Interviewer: The target is UPF0122 protein KBH84_02965 from Proteocatella, possibly one domain of it: MEIDKFVHLNKLFILYKNLLTEKQSTILEYYFGEDLSLGEISDEMSVSRQAVFDTIKRCEGILFDYESKLGLFRKETEENQKLEKIMSILDEISKDYNLKDDRIDVIRDICKELSE

The starting nanobody, numbered sequentially along its chain, is: QVQLQESGGGLVQAGGSLRVSCAASGRTSSILVTAWFRQAPGKEREFLAAMSRRGRTYYGDSVRGRFTISRDYAKNSVDLQLDGLRPEDTAVYYCAAMDVAGLDRDPSYYAYWGQGTQVTVSS

In silico complex, binder last:
């Protein structure tokens, strides 16, 4: 499985956007939210194409640096994988023993809440 | 590190067609825009077409209607179909890639370049 850079950075942006300046966050909202050209973002922000390009490149570096130091995306990914495994095992046990217990549904709800 | 390799160039008679292909290797997940340029002898490099990661296309004015950029999922390549070729289309055709998702015709934004493939159109 290989995530393209755009998708990966968008996930980092969601996690870390409150650590960016307002200008940086606004440019990245246009960049990630729509399939806009550099010229289109430039027009929306009233800055040059070069300024838009430079801001995106700088923010990419900043977001990767935050993730290298804080690891929030990796931690979330690892936790979600464990929760999926728990739910899978719970489903297997429920099926193998034909269990109809409301506590199983409570556990599933907790796992789903934590994976969000 | 991204490497781009063009193929499909050659000699063709005026009015003919060619398909040039761009294959990428290395860290291809970093490629967010792929574009085609060309350079004829004694001329500046000319933008032909670009394709975004979502398939949005952007064409240069001089080639609109004759050239078509597309993604070949079987070959995992970005191709440029060259139709209605004229002697003035004779040039080296270059594949380029950008690691920022904004479409642009300015070659200075493209970080990765292939070595080029020669297209020669005889009269």
């Amino acid at each position: 499985m290989e995530i393209d850079k755009f998708v990966h950075l968008n996930k980092l942006f969601i996690l870390y956007k409150n650590l960016l300046t307002e200008k940086q966050s606004t440019i990245l909202e246009y960049y990630f939210g729509e399939d806009l050209s550099l010229g289109e973002i430039s027009d929306e922000m009233s800055v040059s194409r070069q300024a838009v390009f430079d801001t995106i490149k700088r923010c990419e570096g900043i977001l990767f640096d935050y993730e290298s130091k804080l690891g929030l995306f990796r931690k979330e990914t690892e936790e979600n994988q464990k929760l999926e495994k728990i739910m899978s095992i719970l489903d297997e046990i429920s099926k193998d023993y034909n269990l109809k217990d409301d506590r199983i549904d409570v556990i599933r709800d907790i796992c789903k809440e934590l994976s969000e | 590190q991204v490497q781009l390799q063009e193929s499909g160039g050659g000699l063709v008679q005026a009015g003919g067609s060619l398909r040039v292909s761009c294959a990428a290797s290395g860290r291809t997940s970093s490629i967010l825009v792929t574009a085609w340029f060309r350079q004829a002898p004694g001329k500046e490099r000319e933008f032909l077409a670009a394709m975004s990661r979502r398939g949005r296309t952007y064409y240069g004015d001089s080639v609109r209607g004759r050239f078509t950029i597309s993604r070949d999922y079987a070959k995992n390549s970005v191709d440029l179909q060259l139709d209605g070729l004229r002697p003035e289309d004779t040039a080296v055709y270059y594949c380029a890639a950008m690691d920022v998702a904004g479409l642009d015709r300015d070659p200075s934004y493209y970080a990765y370049w292939g070595q080029g493939t020669q297209v020669t159109v005889s009269s």

Designer: Every structure and outcome here is computed, and none is measured.

Interviewer: Does changing the binder's Val100 to Thr, in CDR3, make a better binder?

Designer: No, a far poorer one is predicted, with no reliable pose. Valine packs against the target's Tyr31, Phe53, Ile56 and Lys57. Threonine is similar in shape, so its hydroxyl probably suits this largely nonpolar patch badly.

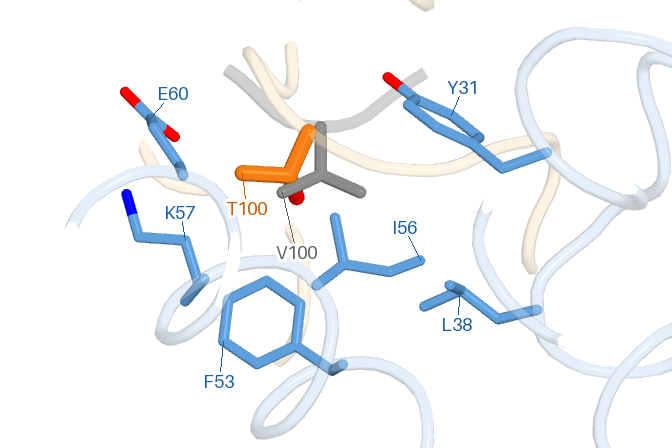
Val100 to Thr beside target Tyr31, Phe53, Ile56 and Lys57, with the old side chain gray, the new orange and the target blue. In every panel, a dashed line is a polar contact in that particular model; the text follows the consensus of the predictions, so the two can differ.

Interviewer: Would you expect Leu103 to Ala, in CDR3, to help engagement?

Designer: Yes, it should help, and this mutant becomes the current lead. Leucine rests against target Ser37, whereas alanine forms a backbone-to-backbone hydrogen bond with target Leu38, perhaps because less bulk lets the loop settle. Binder Tyr58 now meets Ser37, while binder Arg56 stops packing against target Asp35.

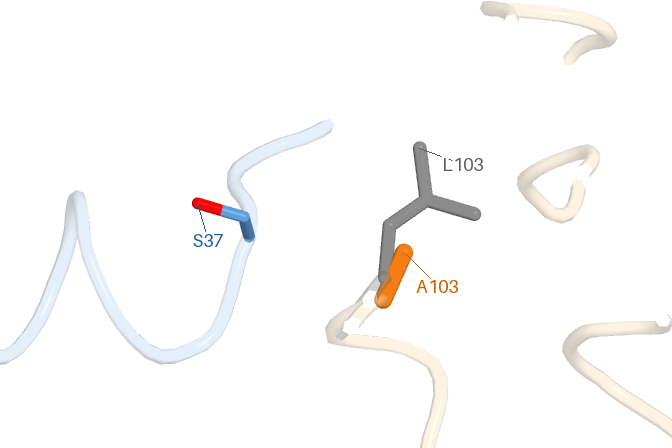
Leu103 to Ala beside target Ser37.

Interviewer: How do you rate Ser52 to Gln with Arg53 to Asn, in CDR2?

Designer: Most likely neutral for predicted binding, so the lead stays. Glutamine keeps serine's hydrogen bond to target Asp35 and adds one to its backbone. Asn53 loses arginine's salt bridge to target Asp4 and its packing on Phe6. Binder Arg54 picks up Phe6 and hydrogen-bonds to the backbone of target Tyr31 and Phe32, so gains may offset losses.

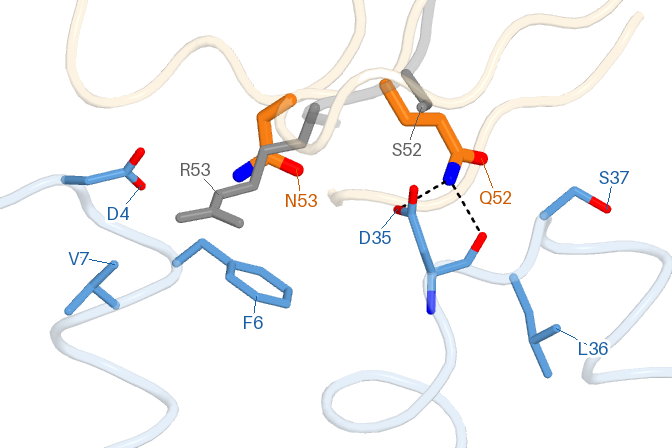
Ser52 to Gln and Arg53 to Asn near target Asp4, Phe6 and Asp35.

Interviewer: Do Arg54 to His and Asp104 to Val make the binder stickier?

Designer: No, it is predicted to be far less sticky, without a dependable pose. In the lead, Arg54 lies against target Asp35, while CDR3's Asp104 packs on target Leu38 and Arg49 and forms a salt bridge with the latter. Valine cannot pair charges, though either substitution could be responsible.

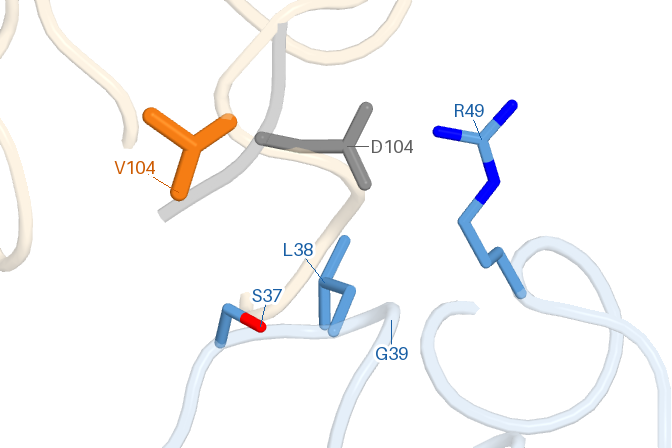
Asp104 to Val, overlaid on the lead's pose, near target Leu38 and Arg49.

Interviewer: Is the mutant with Asp104 to Arg and Tyr109 to Met a better binder?

Designer: No, it is modelled as much poorer, and its placement is uncertain. Arginine would bring a like charge to target Arg49. Methionine lacks the ring and hydroxyl of CDR3's Tyr109, which contacts target Leu38, Arg49, Gln50 and Phe53 and hydrogen-bonds to Gln50's backbone. Both could hurt.

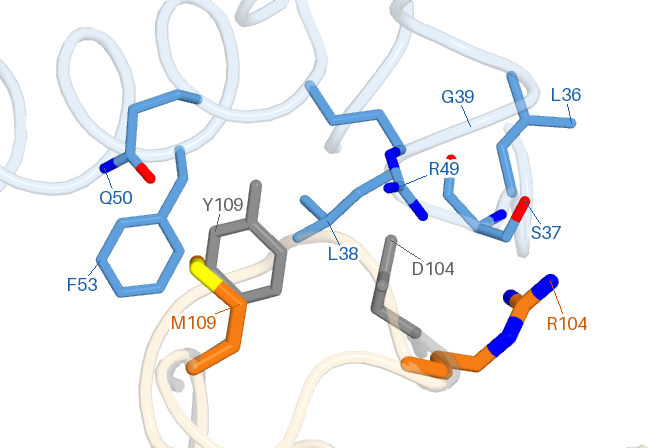
Asp104 to Arg and Tyr109 to Met, overlaid on the lead's pose, near target Arg49, Gln50 and Phe53.

Interviewer: Should Asp104 to Phe alone help engagement?

Designer: No, it is expected to hinder it severely, and no convincing pose emerges. A bulky, uncharged ring apparently cannot replace the salt bridge to target Arg49.

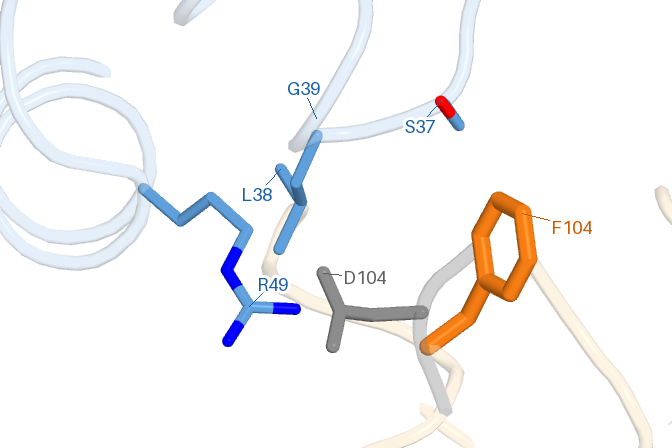
Asp104 to Phe, overlaid on the lead's pose, near target Leu38 and Arg49.

Interviewer: What is your rating of Ser52 to Asn with Ser108 to Lys?

Designer: Beneficial, the prediction says, and both carry into the current lead. Asparagine preserves the hydrogen bond to target Asp35. In CDR3, Ser108 has no lasting contact, but the longer lysine hydrogen-bonds to target Gln50. That may explain the gain, although neither substitution appears alone.

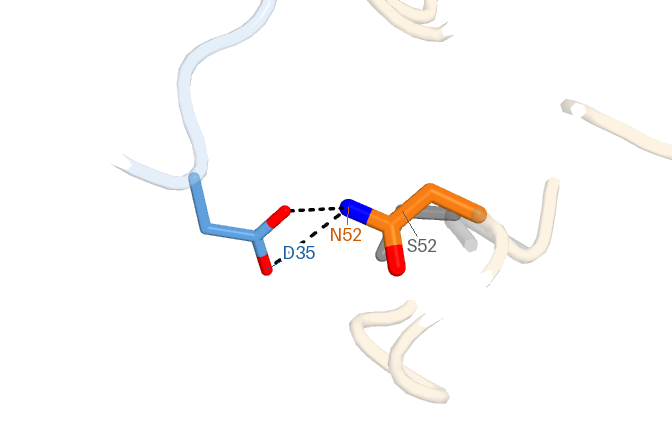
Ser52 to Asn beside target Asp35.

Interviewer: Is it stickier with Leu32 to Ile and Arg56 to Asn?

Designer: No, predicted stickiness falls sharply, leaving no trustworthy pose. CDR1's Leu32 sits against target Phe6, and CDR2's Arg56 bonds to target Asp35's backbone and pairs with Glu40. Altered branching might spoil the first contact, and short, neutral asparagine the others.

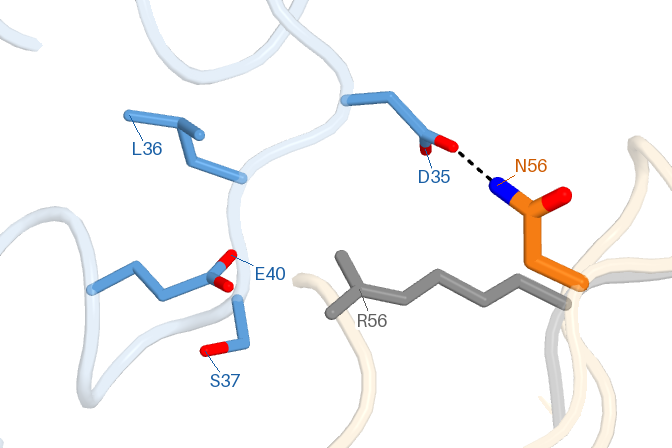
Arg56 to Asn near target Asp35 and Glu40.

Interviewer: Do Ser30 to Gln and Tyr109 to Ile give a better binder?

Designer: No, a far poorer one in the model. CDR1's position 30 only grazes target Lys5 either way. Ile109 keeps target Phe53 but loses Leu38, Arg49 and Gln50, which suggests tyrosine's breadth matters. Binder Lys108 also loses its bond to Gln50, and binder Asp99 approaches the like-charged target Glu60.

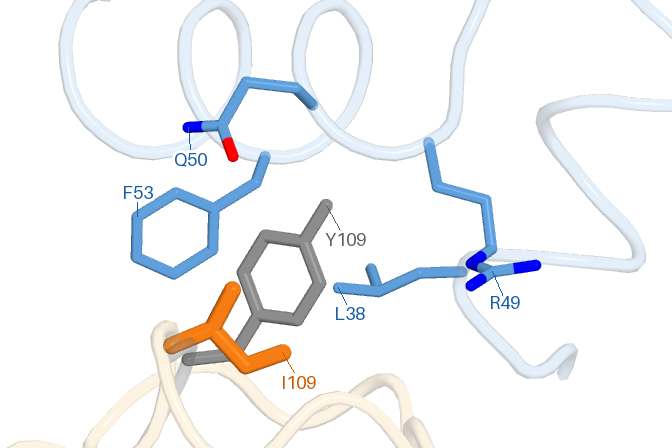
Tyr109 to Ile near target Leu38, Arg49, Gln50 and Phe53.

Interviewer: Would Asp104 to Gln help it engage?

Designer: No, engagement should suffer greatly, and the model cannot place the binder reliably. Glutamine is polar but longer and neutral, so polarity alone seems insufficient opposite target Arg49.

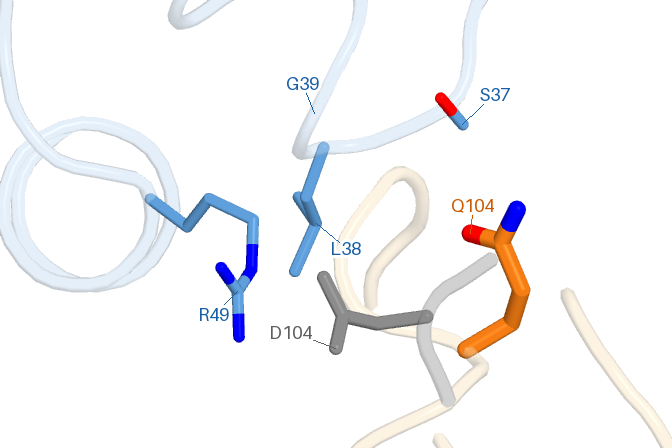
Asp104 to Gln, overlaid on the lead's pose, near target Leu38 and Arg49.

Interviewer: Rate Asp104 to Glu together with Tyr109 to Leu.

Designer: Very harmful to predicted binding, with the pose unresolved. Glutamate keeps the charge facing target Arg49 but adds length, while leucine removes tyrosine's ring and hydroxyl. This pair cannot tell us whether glutamate alone would be tolerated.

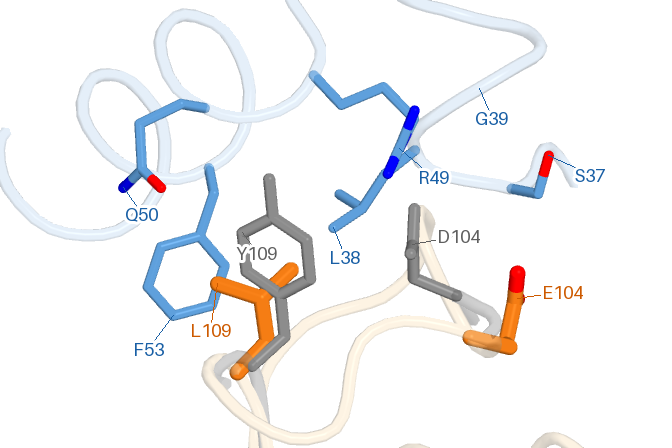
Asp104 to Glu and Tyr109 to Leu, overlaid on the lead's pose, near target Arg49, Gln50 and Phe53.

Interviewer: Do Arg56 to Asn and Val100 to Lys add stickiness?

Designer: No, the computed result is far less sticky and has no credible pose. Asparagine cannot keep the salt bridge to target Glu40, and lysine would put a charge into valine's nonpolar patch, near target Lys57. Their effects cannot be separated.

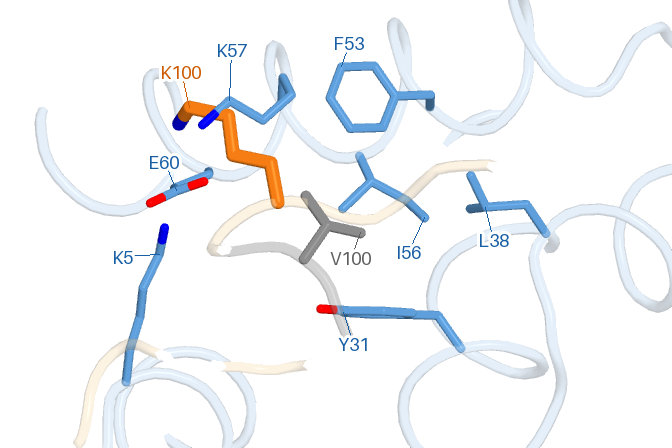
Val100 to Lys, overlaid on the lead's pose, near target Tyr31, Phe53, Ile56 and Lys57.

Interviewer: Is the binder better with Ser29 to Trp and Gly102 to Ala?

Designer: Yes, it is predicted to be better and becomes the current lead. In CDR1, tryptophan gives up serine's hydrogen bond and packing with target Glu2, but spreads across Asp4, Lys5, His8 and Phe64, keeping the backbone bond to Lys5. In CDR3, alanine packs against target Tyr31, Ser37 and Leu38, which glycine merely brushes. Binder Leu32 also gains target Asp4, and binder Met98 gains Phe53. Either substitution may help by covering more surface.

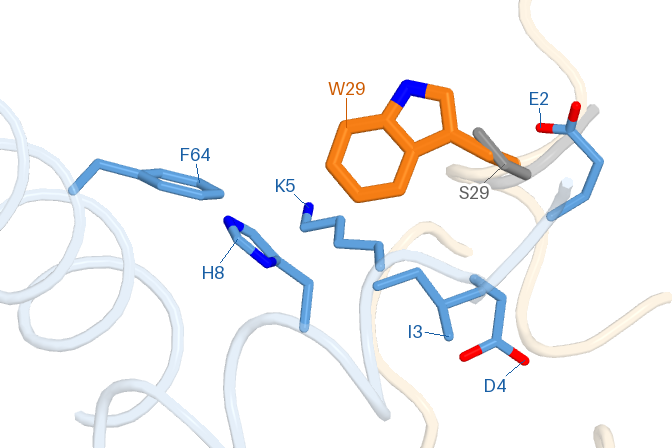
Ser29 to Trp near target Glu2, Asp4, Lys5, His8 and Phe64.

Interviewer: Do you expect Ala101 to Ile, in CDR3, to aid engagement?

Designer: No, it should hinder it badly. Both residues touch target Phe6 and Tyr31 and bond to Tyr31 through their backbone, so the local contacts don't explain it. Bulk may shift the neighbors: binder Leu32 loses target Asp4, binder Arg54 replaces Arg53 on Phe6, and binder Asp99 packs on target Lys5 but nears Glu60's like charge.

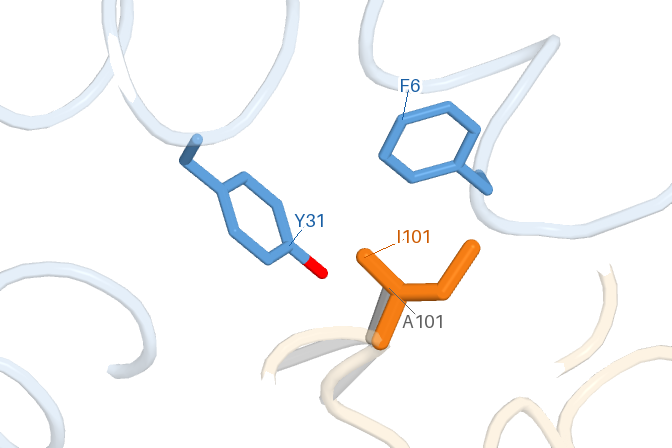
Ala101 to Ile beside target Phe6 and Tyr31.

Interviewer: How does Val100 to Leu rate?

Designer: Harmful, by the prediction. Leucine retains target Phe53, Ile56 and Lys57 but loses Tyr31. Together with the threonine result, this suggests the site needs both valine's shape and its nonpolar character.

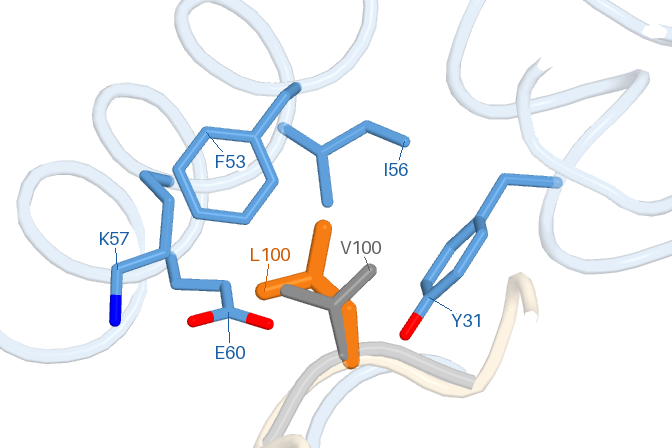
Val100 to Leu near target Tyr31, Phe53, Ile56 and Lys57.

Interviewer: Are Arg53 to Tyr and Asp104 to Asn a stickier combination?

Designer: No, far less sticky is the prediction, with no settled pose. Neither can maintain the original salt bridge, to target Asp4 and Arg49 respectively. I suspect position 104 more, since an earlier mutant lacking Arg53 holds level, but this pair doesn't isolate it.

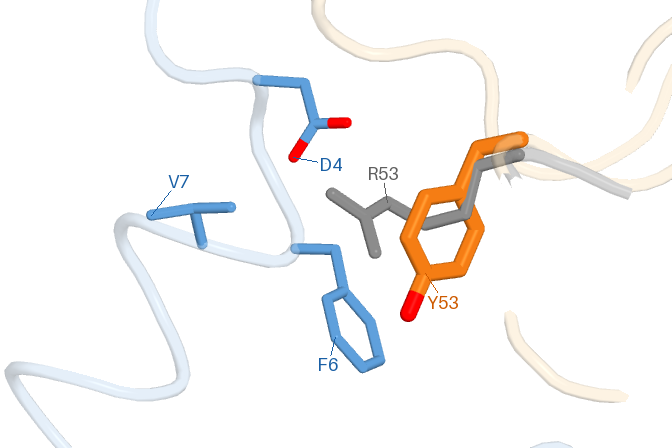
Arg53 to Tyr, overlaid on the lead's pose, near target Asp4 and Phe6.

Interviewer: Which design comes out best overall?

Designer: The one combining Ser29 to Trp, Ser52 to Asn, Gly102 to Ala, Leu103 to Ala and Ser108 to Lys. It is predicted to bind far better than the start, with a confidently modelled interface: QVQLQESGGGLVQAGGSLRVSCAASGRTWSILVTAWFRQAPGKEREFLAAMNRRGRTYYGDSVRGRFTISRDYAKNSVDLQLDGLRPEDTAVYYCAAMDVAAADRDPKYYAYWGQGTQVTVSS

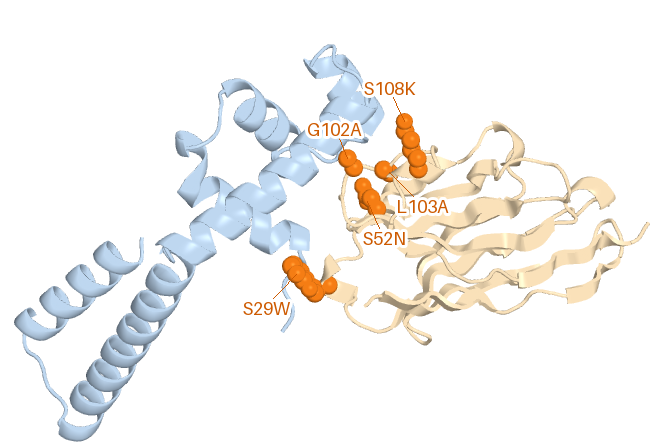
The final complex, with the target pale blue, the binder pale orange and side chains that differ from the start as orange spheres.

Interviewer: What does this target want from a binder?

Designer: The predictions favor a closely fitted CDR3: Val100 against the target's Tyr31, Phe53 and Ile56, small alanines at 101 to 103, Asp104 opposite target Arg49, and Tyr109 spanning target Leu38, Arg49, Gln50 and Phe53. Binder Asp99 pairs with target Lys5 and Lys57 in the model, though it is never varied.

With less certainty, because these substitutions come in pairs, they favor a broad aromatic at binder position 29, leucine at 32, a hydrogen-bonding residue at 52 for target Asp35, arginine at 56 for target Glu40 and lysine at 108 for target Gln50. They argue against polarity or extra length at 100, bulk at 101, losing the charge at 104, and probably aliphatic replacements for Tyr109.